Scientist: The target is a ricin B lectin domain-containing protein from Actinosynnema sp. ALI-1.44: MADDREVVENGVRGLCLDNSNEKVGDTKQIRVQVWGCHGNDNQRWDLDRDTGEIKQGDLCLDGFSKREGGDVVLWPCNGKEHQKWWRDGKRFRNGANHELCLDADARADVGNGTRVQLYWCRGDDHANQLWFVHDLD

The starting nanobody, numbered sequentially along its chain, is: QVQLQESGGGLVQAGGSLRLSCAASGTTVSTDQIGWYRQAPGKQREWVAGIFPSGSTGYADFVKGRFTISRDNAKNTVFLQMNSLKPEDTAVYYCNRADWRASDTSQPWGKGTQVTVSS

Structure prediction before any mutation:
């Protein structure tokens, strides 16, 4: 059977949206990062085009901080706007603040383990904010 | 063949209102995220508003509170109600479906509809 989940590759190419399986500090939030694309379960996402949720099981990609530089995490799906992502070209805008985009933190070289954050949406020349969605079949 | 056709633009005084229409053929507007965009001379096209198949809506900060996106499934049409228009809203307005594919292929843009807001 075909797997309907999708891989979300960063514009820095060869790096994919990745569930680190590591908690943020003492919280239950799970850190989200980019990592070399391998297609295992922690890099496979259910993109709900009807709602804008980006999911793994009952967890949603979550921009709860609502501020530039804030972490993007996985958190139980709750239907809130900060768990909805608006597709704008190859960018994903956060539903709680549409001026903030899903962003691989480019303050240093973008590579394995680079944190994924909210940051001000930029243009098509900022590859670290561009995301390519690949079907797995 | 999918087409989205914009209409409803025109010349209006500041403070006035316009209602734009995005009529679809070859597709059903309720199955995709539909967005409104605008482009002023010498500027890049920018996102204005969107509506999900679920009916949830979103707006850019510069138009929030003044514009309302809505969808009429029976007419296969998405609308943008624009109130309290300012000269800064002058632009060609476009509608388009969200591009979820991985490819770098550009989505076809329509001709758009001109909105001109005078002082």
């Amino acid at each position: 059977m075909a797997d309907d989940r999708e891989v979300v590759e960063n514009g820095v190419r060869g790096l994919c949206l990745d569930n680190s399986n590591e908690k943020v500090g003492d919280t239950k939030q799970i850190r989200v990062q980019v990592w070399g694309c391998h297609g295992n379960d922690n890099q496979r996402w259910d993109l709900d085009r009807d709602t804008g949720e980006i999911k793994q099981g009952d967890l949603c990609l979550d921009g709860f901080s609502k501020r530039e530089g804030g972490d993007v995490v996985l958190w139980p799906c709750n239907g809130k706007e900060h768990q909805k992502w608006w597709r704008d070209g190859k960018r994903f805008r956060n539903g709680a603040n549409h001026e903030l985009c899903l962003d691989a933190d480019a303050r240093a070289d973008v590579g394995n383990g680079t944190r994924v954050q909210l940051y001000w949406c930029r243009g098509d020349d900022h590859a670290n904010q561009l995301w390519f969605v690949h079907d797995l079949d | 063949q999918v087409q989205l056709q914009e209409s409803g633009g025109g010349l209006v005084q500041a403070g006035g209102s316009l209602r734009l229409s995005c009529a679809a053929s070859g597709t059903t507007v309720s199955t995709d995220q539909i967005g409104w965009y605008r482009q002023a001379p010498g500027k890049q096209r920018e996102w204005v508003a969107g509506i999900f198949p679920s009916g949830s809506t979103g707006y850019a900060d510069f138009v929030k509170g003044r514009f309302t996106i809505s969808r009429d499934n029976a007419k296969n049409t998405v609308f943008l109600q624009m109130n309290s228009l300012k000269p800064e809203d002058t632009a060609v307005y476009y509608c388009n479906r969200a591009d979820w594919r991985a490819s770098d292929t550009s989505q076809p843009w329509g001709k758009g509809t001109q909105v001109t807001v005078s002082s």

Colleague: Every structure here is predicted, and every verdict on binding is computed from those structures rather than measured.

Scientist: The first round pairs G50K with G58L in CDR2. Both glycines graze the target's Trp86, and Gly58 also brushes its His98. What happens?

Colleague: Predicted affinity falls sharply, and the variant cannot be placed reliably on the target. Long side chains may crowd this spot, though neither mutation can be blamed individually.

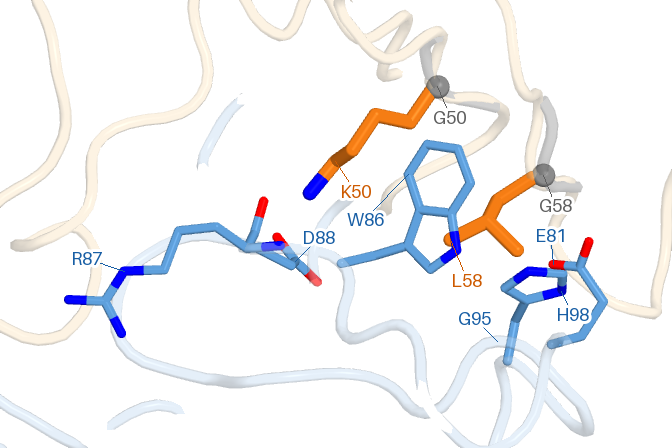
G50K and G58L, overlaid on the earlier pose near target Trp86 and His98, with old side chains gray, new ones orange and target residues blue. Dashes in these pictures mark polar contacts in a single prediction; a bond that most other predictions lack is treated as absent in the text.

Scientist: What about Y59V with A98Y? Tyr59 in CDR2 hydrogen-bonds through its backbone to target His98, and Ala98 in CDR3 rests against target Arg87.

Colleague: The pair is predicted to be deleterious. The pose becomes uncertain, so contacts cannot explain it, though tyrosine may be too bulky for the alanine's place.

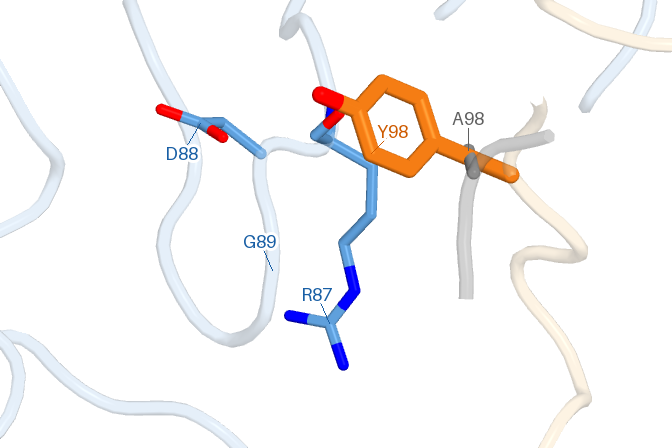
A98Y beside target Arg87, Asp88 and Gly89.

Scientist: Next come P53L and A102M. Pro53 in CDR2 lies against target Arg49 and Asp50, while Ala102 in CDR3 touches target Phe132 and shares a backbone hydrogen bond with Val133.

Colleague: Predicted binding is weaker. Methionine keeps the alanine's contacts and adds target His134, but leucine only skims Asp50. Losing proline's compact fit may outweigh the gain.

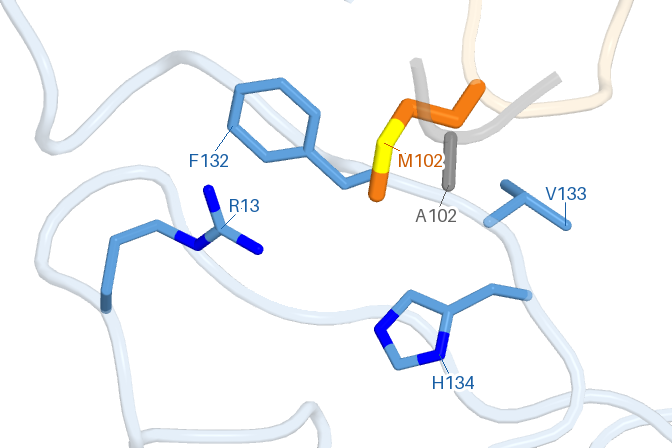
A102M near target Phe132, Val133 and His134.

Scientist: How do T31S in CDR1 and Q107A in CDR3 fare? Neither original residue touches the target consistently.

Colleague: The modelled interface improves, and both mutations enter the working design. Ser31 makes a backbone hydrogen bond to target Arg49, while Ala107 stays clear. A subtle shift in the loops could be responsible, but the two contributions cannot be separated.

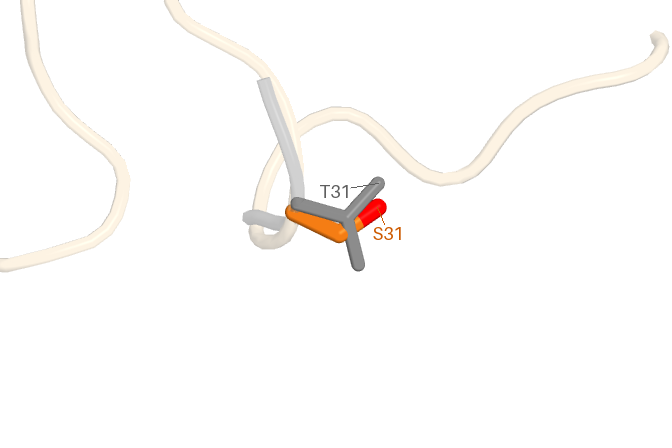
T31S, with no target residue close enough to draw.

Scientist: Then Q33M with P53S? Gln33 in CDR1 leans on target Trp86 and hydrogen-bonds to the backbone of Arg87. Pro53 still meets target Arg49 and Asp50.

Colleague: That is predicted to be highly damaging, with no dependable binding arrangement. Methionine lacks glutamine's hydrogen-bonding amide, and serine lacks proline's rigid ring. Either loss could matter.

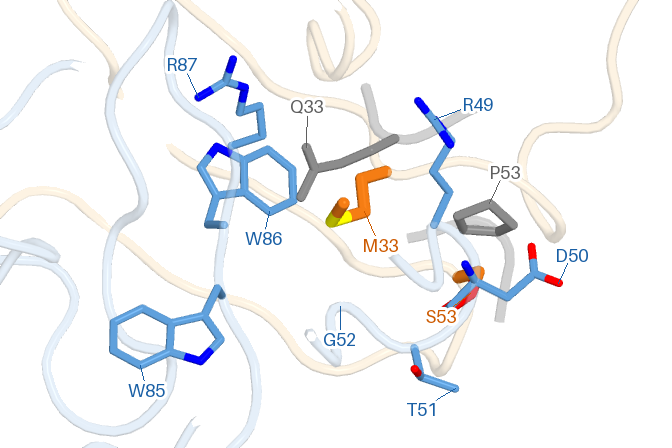
Q33M and P53S near target Arg49, Asp50, Trp86 and Arg87.

Scientist: And T105P, at a CDR3 threonine with no lasting hold on the target?

Colleague: It is predicted to be neutral and is not kept. Proline also stays off the target, although binder Gln33 picks up contact with target Arg87. The loop apparently accommodates a stiffer backbone here.

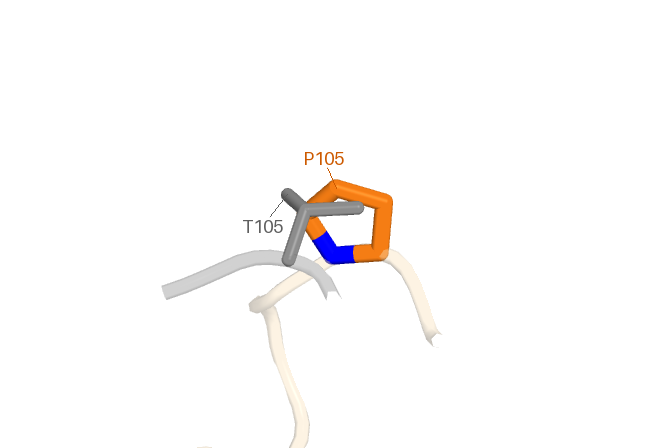
T105P, with no target residue within drawing range.

Scientist: What does W100E do? Trp100 in CDR3 nestles among the target's Leu47, Arg49, Gly52, Ile54, Trp85, Arg87 and Phe92.

Colleague: Predicted affinity falls steeply. Glutamate forms salt bridges with Arg49 and Arg87 and reaches target Val133, but abandons Leu47, Gly52, Ile54 and Trp85. Binder Asp99 also loses its backbone hydrogen bond to Arg87. Pairing charges at the rim seems a poor substitute for filling this greasy pocket.

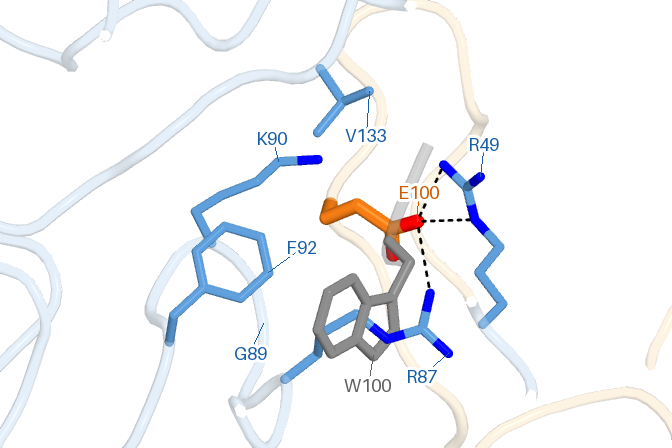
W100E near target Arg49, Arg87, Phe92 and Val133, with the old binder overlaid on the new pose.

Scientist: Suppose W100T comes with D99K. The tryptophan fills that pocket, and its neighbor Asp99 has the backbone bond to target Arg87 plus a salt bridge to target Lys90.

Colleague: The modelled interface deteriorates. Lys99 preserves the backbone bond but not the salt bridge, and Thr100 reaches only target Leu47. Both the charge reversal and the emptier pocket probably contribute.

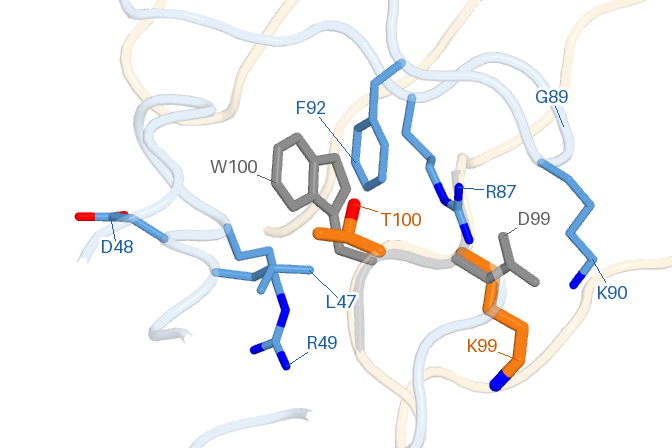
D99K and W100T near target Leu47, Arg87, Lys90 and Phe92.

Scientist: What of G50R alone, where the binder's glycine just brushes target Trp86?

Colleague: Predicted binding is much weaker. Arginine lies against Trp86 and forms a salt bridge with target Glu81, yet binder Gln33 loses its hydrogen bond to target Arg87. As lysine may have done, the long side chain seems to disturb the surrounding fit.

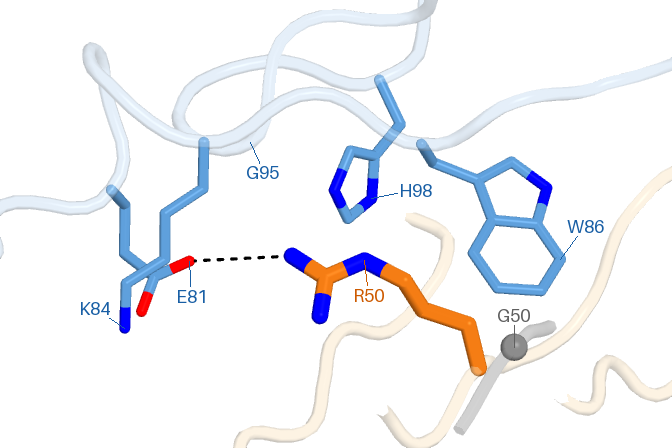
G50R near target Glu81 and Trp86.

Scientist: Now W100D with D104E, both in CDR3. Trp100 occupies its pocket, and Asp104 forms a salt bridge with target Arg49.

Colleague: Together they are predicted to be deleterious. Asp100 pairs with Arg49 and touches target Arg87 and Val133, but leaves the pocket's hydrophobic lining. Glu104 makes no regular contact, and binder Asp99 again loses its backbone bond. Lost hydrophobic packing is a likely contributor.

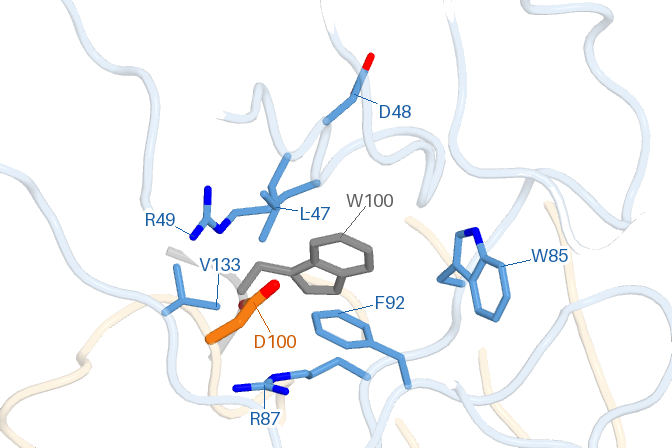
W100D near target Arg49, Arg87 and Val133.

Scientist: How about S31K with W100L? Ser31 has its backbone bond to target Arg49, and Trp100 spans the pocket from Leu47 to Phe92.

Colleague: This combination is predicted to be tolerated, with no clear gain, so it is not adopted. Lys31 lets go of the target, but Leu100 touches its Leu47, Asp48, Arg49, Gly52, Trp85 and Phe92. Asp99 loses its backbone bond, while binder Gln33 and Phe52 gain contacts with target Trp85. Those adjustments may compensate for the smaller hydrophobic side chain.

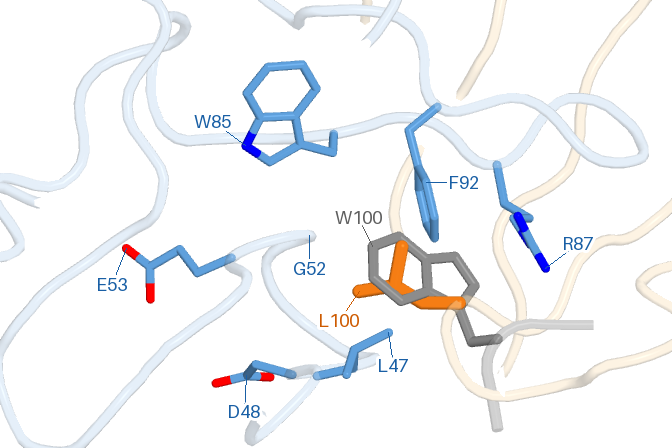
W100L among target Leu47, Gly52, Trp85 and Phe92.

Scientist: And G58Y? That CDR2 glycine makes only glancing contact with target Trp86 and His98.

Colleague: Predicted affinity falls, even though tyrosine hydrogen-bonds to target Glu81 and presses against Gly95 and His98. The contacts don't explain the drop. Perhaps the strand needs glycine's small size or flexibility, which would also fit the leucine variant.

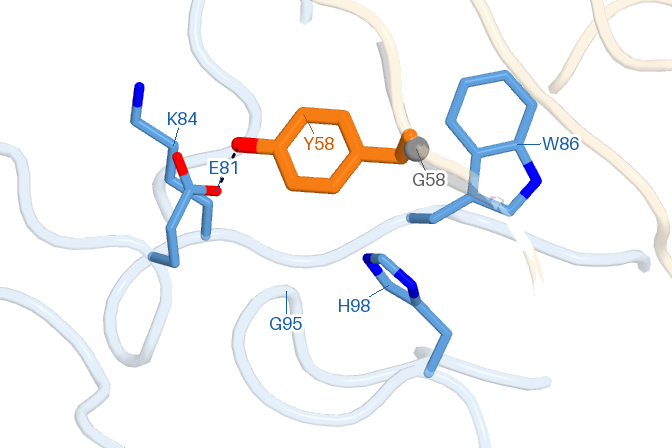
G58Y near target Glu81, Gly95 and His98.

Scientist: What follows from V29I and F52N? Val29 in CDR1 sits off the interface, and Phe52 in CDR2 rests on the target's Thr51, Gly52 and Trp86.

Colleague: They are predicted to be strongly advantageous, and both join the working design. Ile29 remains off the target, while Asn52 touches target Asp50 and Trp86. Binder Arg101 gains salt bridges to target Asp4 and Asp46, and Ala102 settles against target Val133. A smaller polar residue may suit this acidic loop, or isoleucine may support CDR1 better. Neither is tested alone.

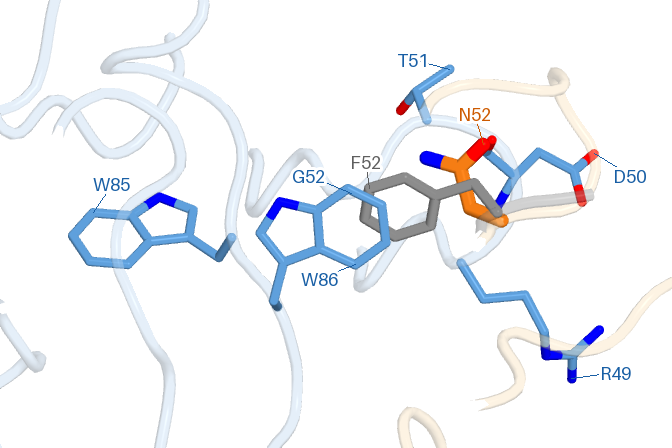
F52N near target Asp50, Thr51, Gly52 and Trp86.

Scientist: Does I51M change anything? That CDR2 isoleucine lightly touches target Trp86.

Colleague: Predicted binding is essentially unchanged, so isoleucine stays. Methionine makes the same marginal contact, suggesting that either hydrophobic side chain serves.

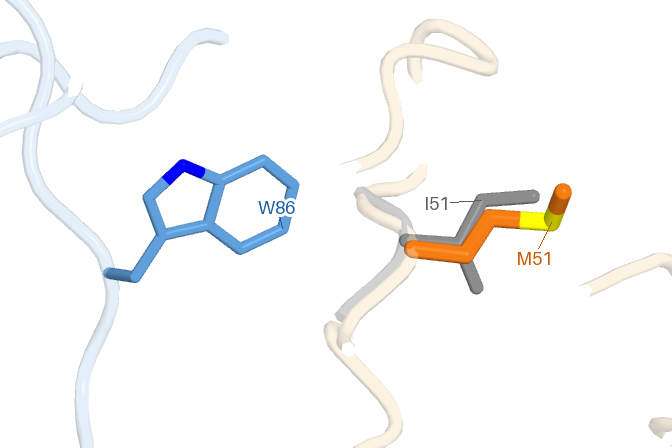
I51M beside target Trp86.

Scientist: What about I34Y, at a CDR1 residue with no persistent target contact?

Colleague: It is predicted to be beneficial and is carried forward. Tyrosine stays off the target too, but binder Asp32 gains a salt bridge to target Arg49, and Gln33 now lies against target Arg87. Meanwhile, the links from binder Ser31 to Arg49, Asn52 to Asp50 and Arg101 to Asp4 disappear. The larger ring probably acts indirectly, by repositioning CDR1.

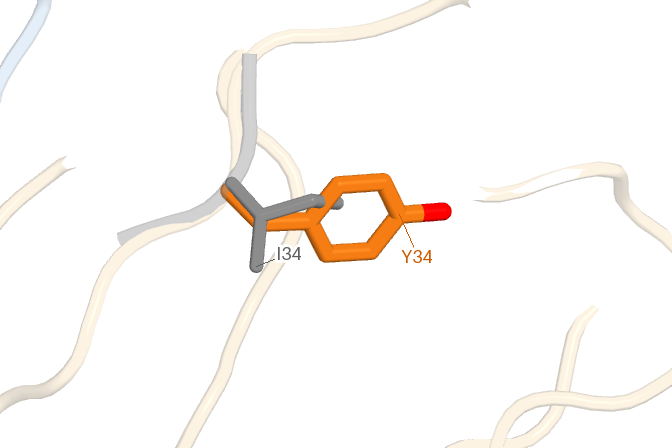
I34Y, with no target residue near enough to show.

Scientist: And W100L by itself in this working design? Trp100 now contacts the target's Leu47, Asp48, Arg49, Gly52, Ile54, Trp85, Arg87 and Phe92.

Colleague: The modelled interface deteriorates badly. Leucine retains only Leu47, Gly52 and Phe92. Binder Asp99 turns from target Arg87 to Arg49, and Gln33 no longer lies against Arg87. Leucine's earlier tolerance apparently depended on its context, which included Lys31 and Phe52.

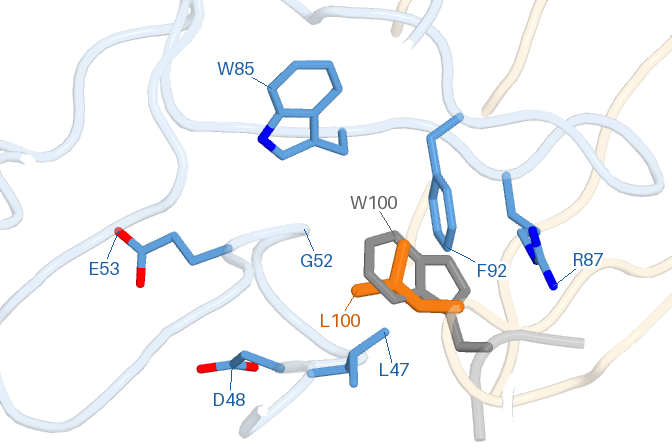
W100L near target Leu47, Gly52, Arg87 and Phe92.

Scientist: Which design comes out best overall?

Colleague: The one carrying V29I, T31S, I34Y, F52N and Q107A. Its predicted binding is much stronger than the starting nanobody's, and its interface is modelled with confidence.

Its sequence is: QVQLQESGGGLVQAGGSLRLSCAASGTTISSDQYGWYRQAPGKQREWVAGINPSGSTGYADFVKGRFTISRDNAKNTVFLQMNSLKPEDTAVYYCNRADWRASDTSAPWGKGTQVTVSS

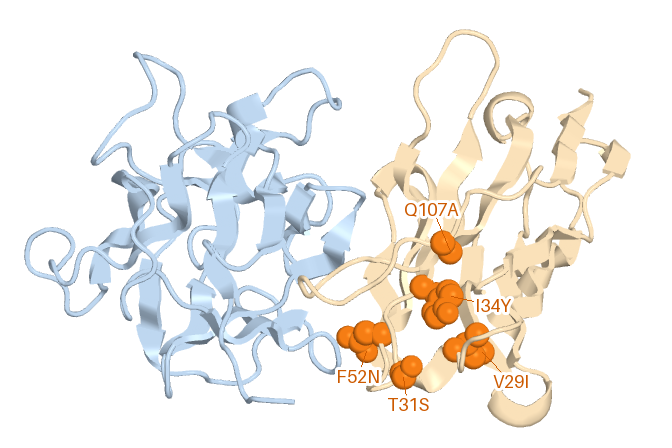
The final complex, with the target pale blue, the binder pale orange and side chains that differ from the start as orange spheres.

Scientist: So what does this target want from a binder?

Colleague: The predictions favor a large aromatic residue at binder position 100, filling the pocket lined by target Leu47, Ile54, Trp85 and Phe92. Charged partners belong around it: binder Asp32 and Asp104 for target Arg49, Asp99 for Arg87 and Lys90, and Arg101 for Glu6.

Around target Trp86, they favor keeping binder Gln33, with its hydrogen bond to target Arg87, and framework Trp47, alongside the smaller, polar Asn52 that arrived with Ile29. Binder Pro53 and Ser54 hold the target's Asp50 loop, and the backbone of Tyr59 bonds to target His98. Behind the interface, tyrosine at binder position 34 appears to help.

They disfavor bulky replacements for binder Gly50 and Gly58, and small or acidic residues at position 100, where even leucine is unreliable. An added salt bridge or hydrogen bond is not expected to pay off if it disrupts the existing fit.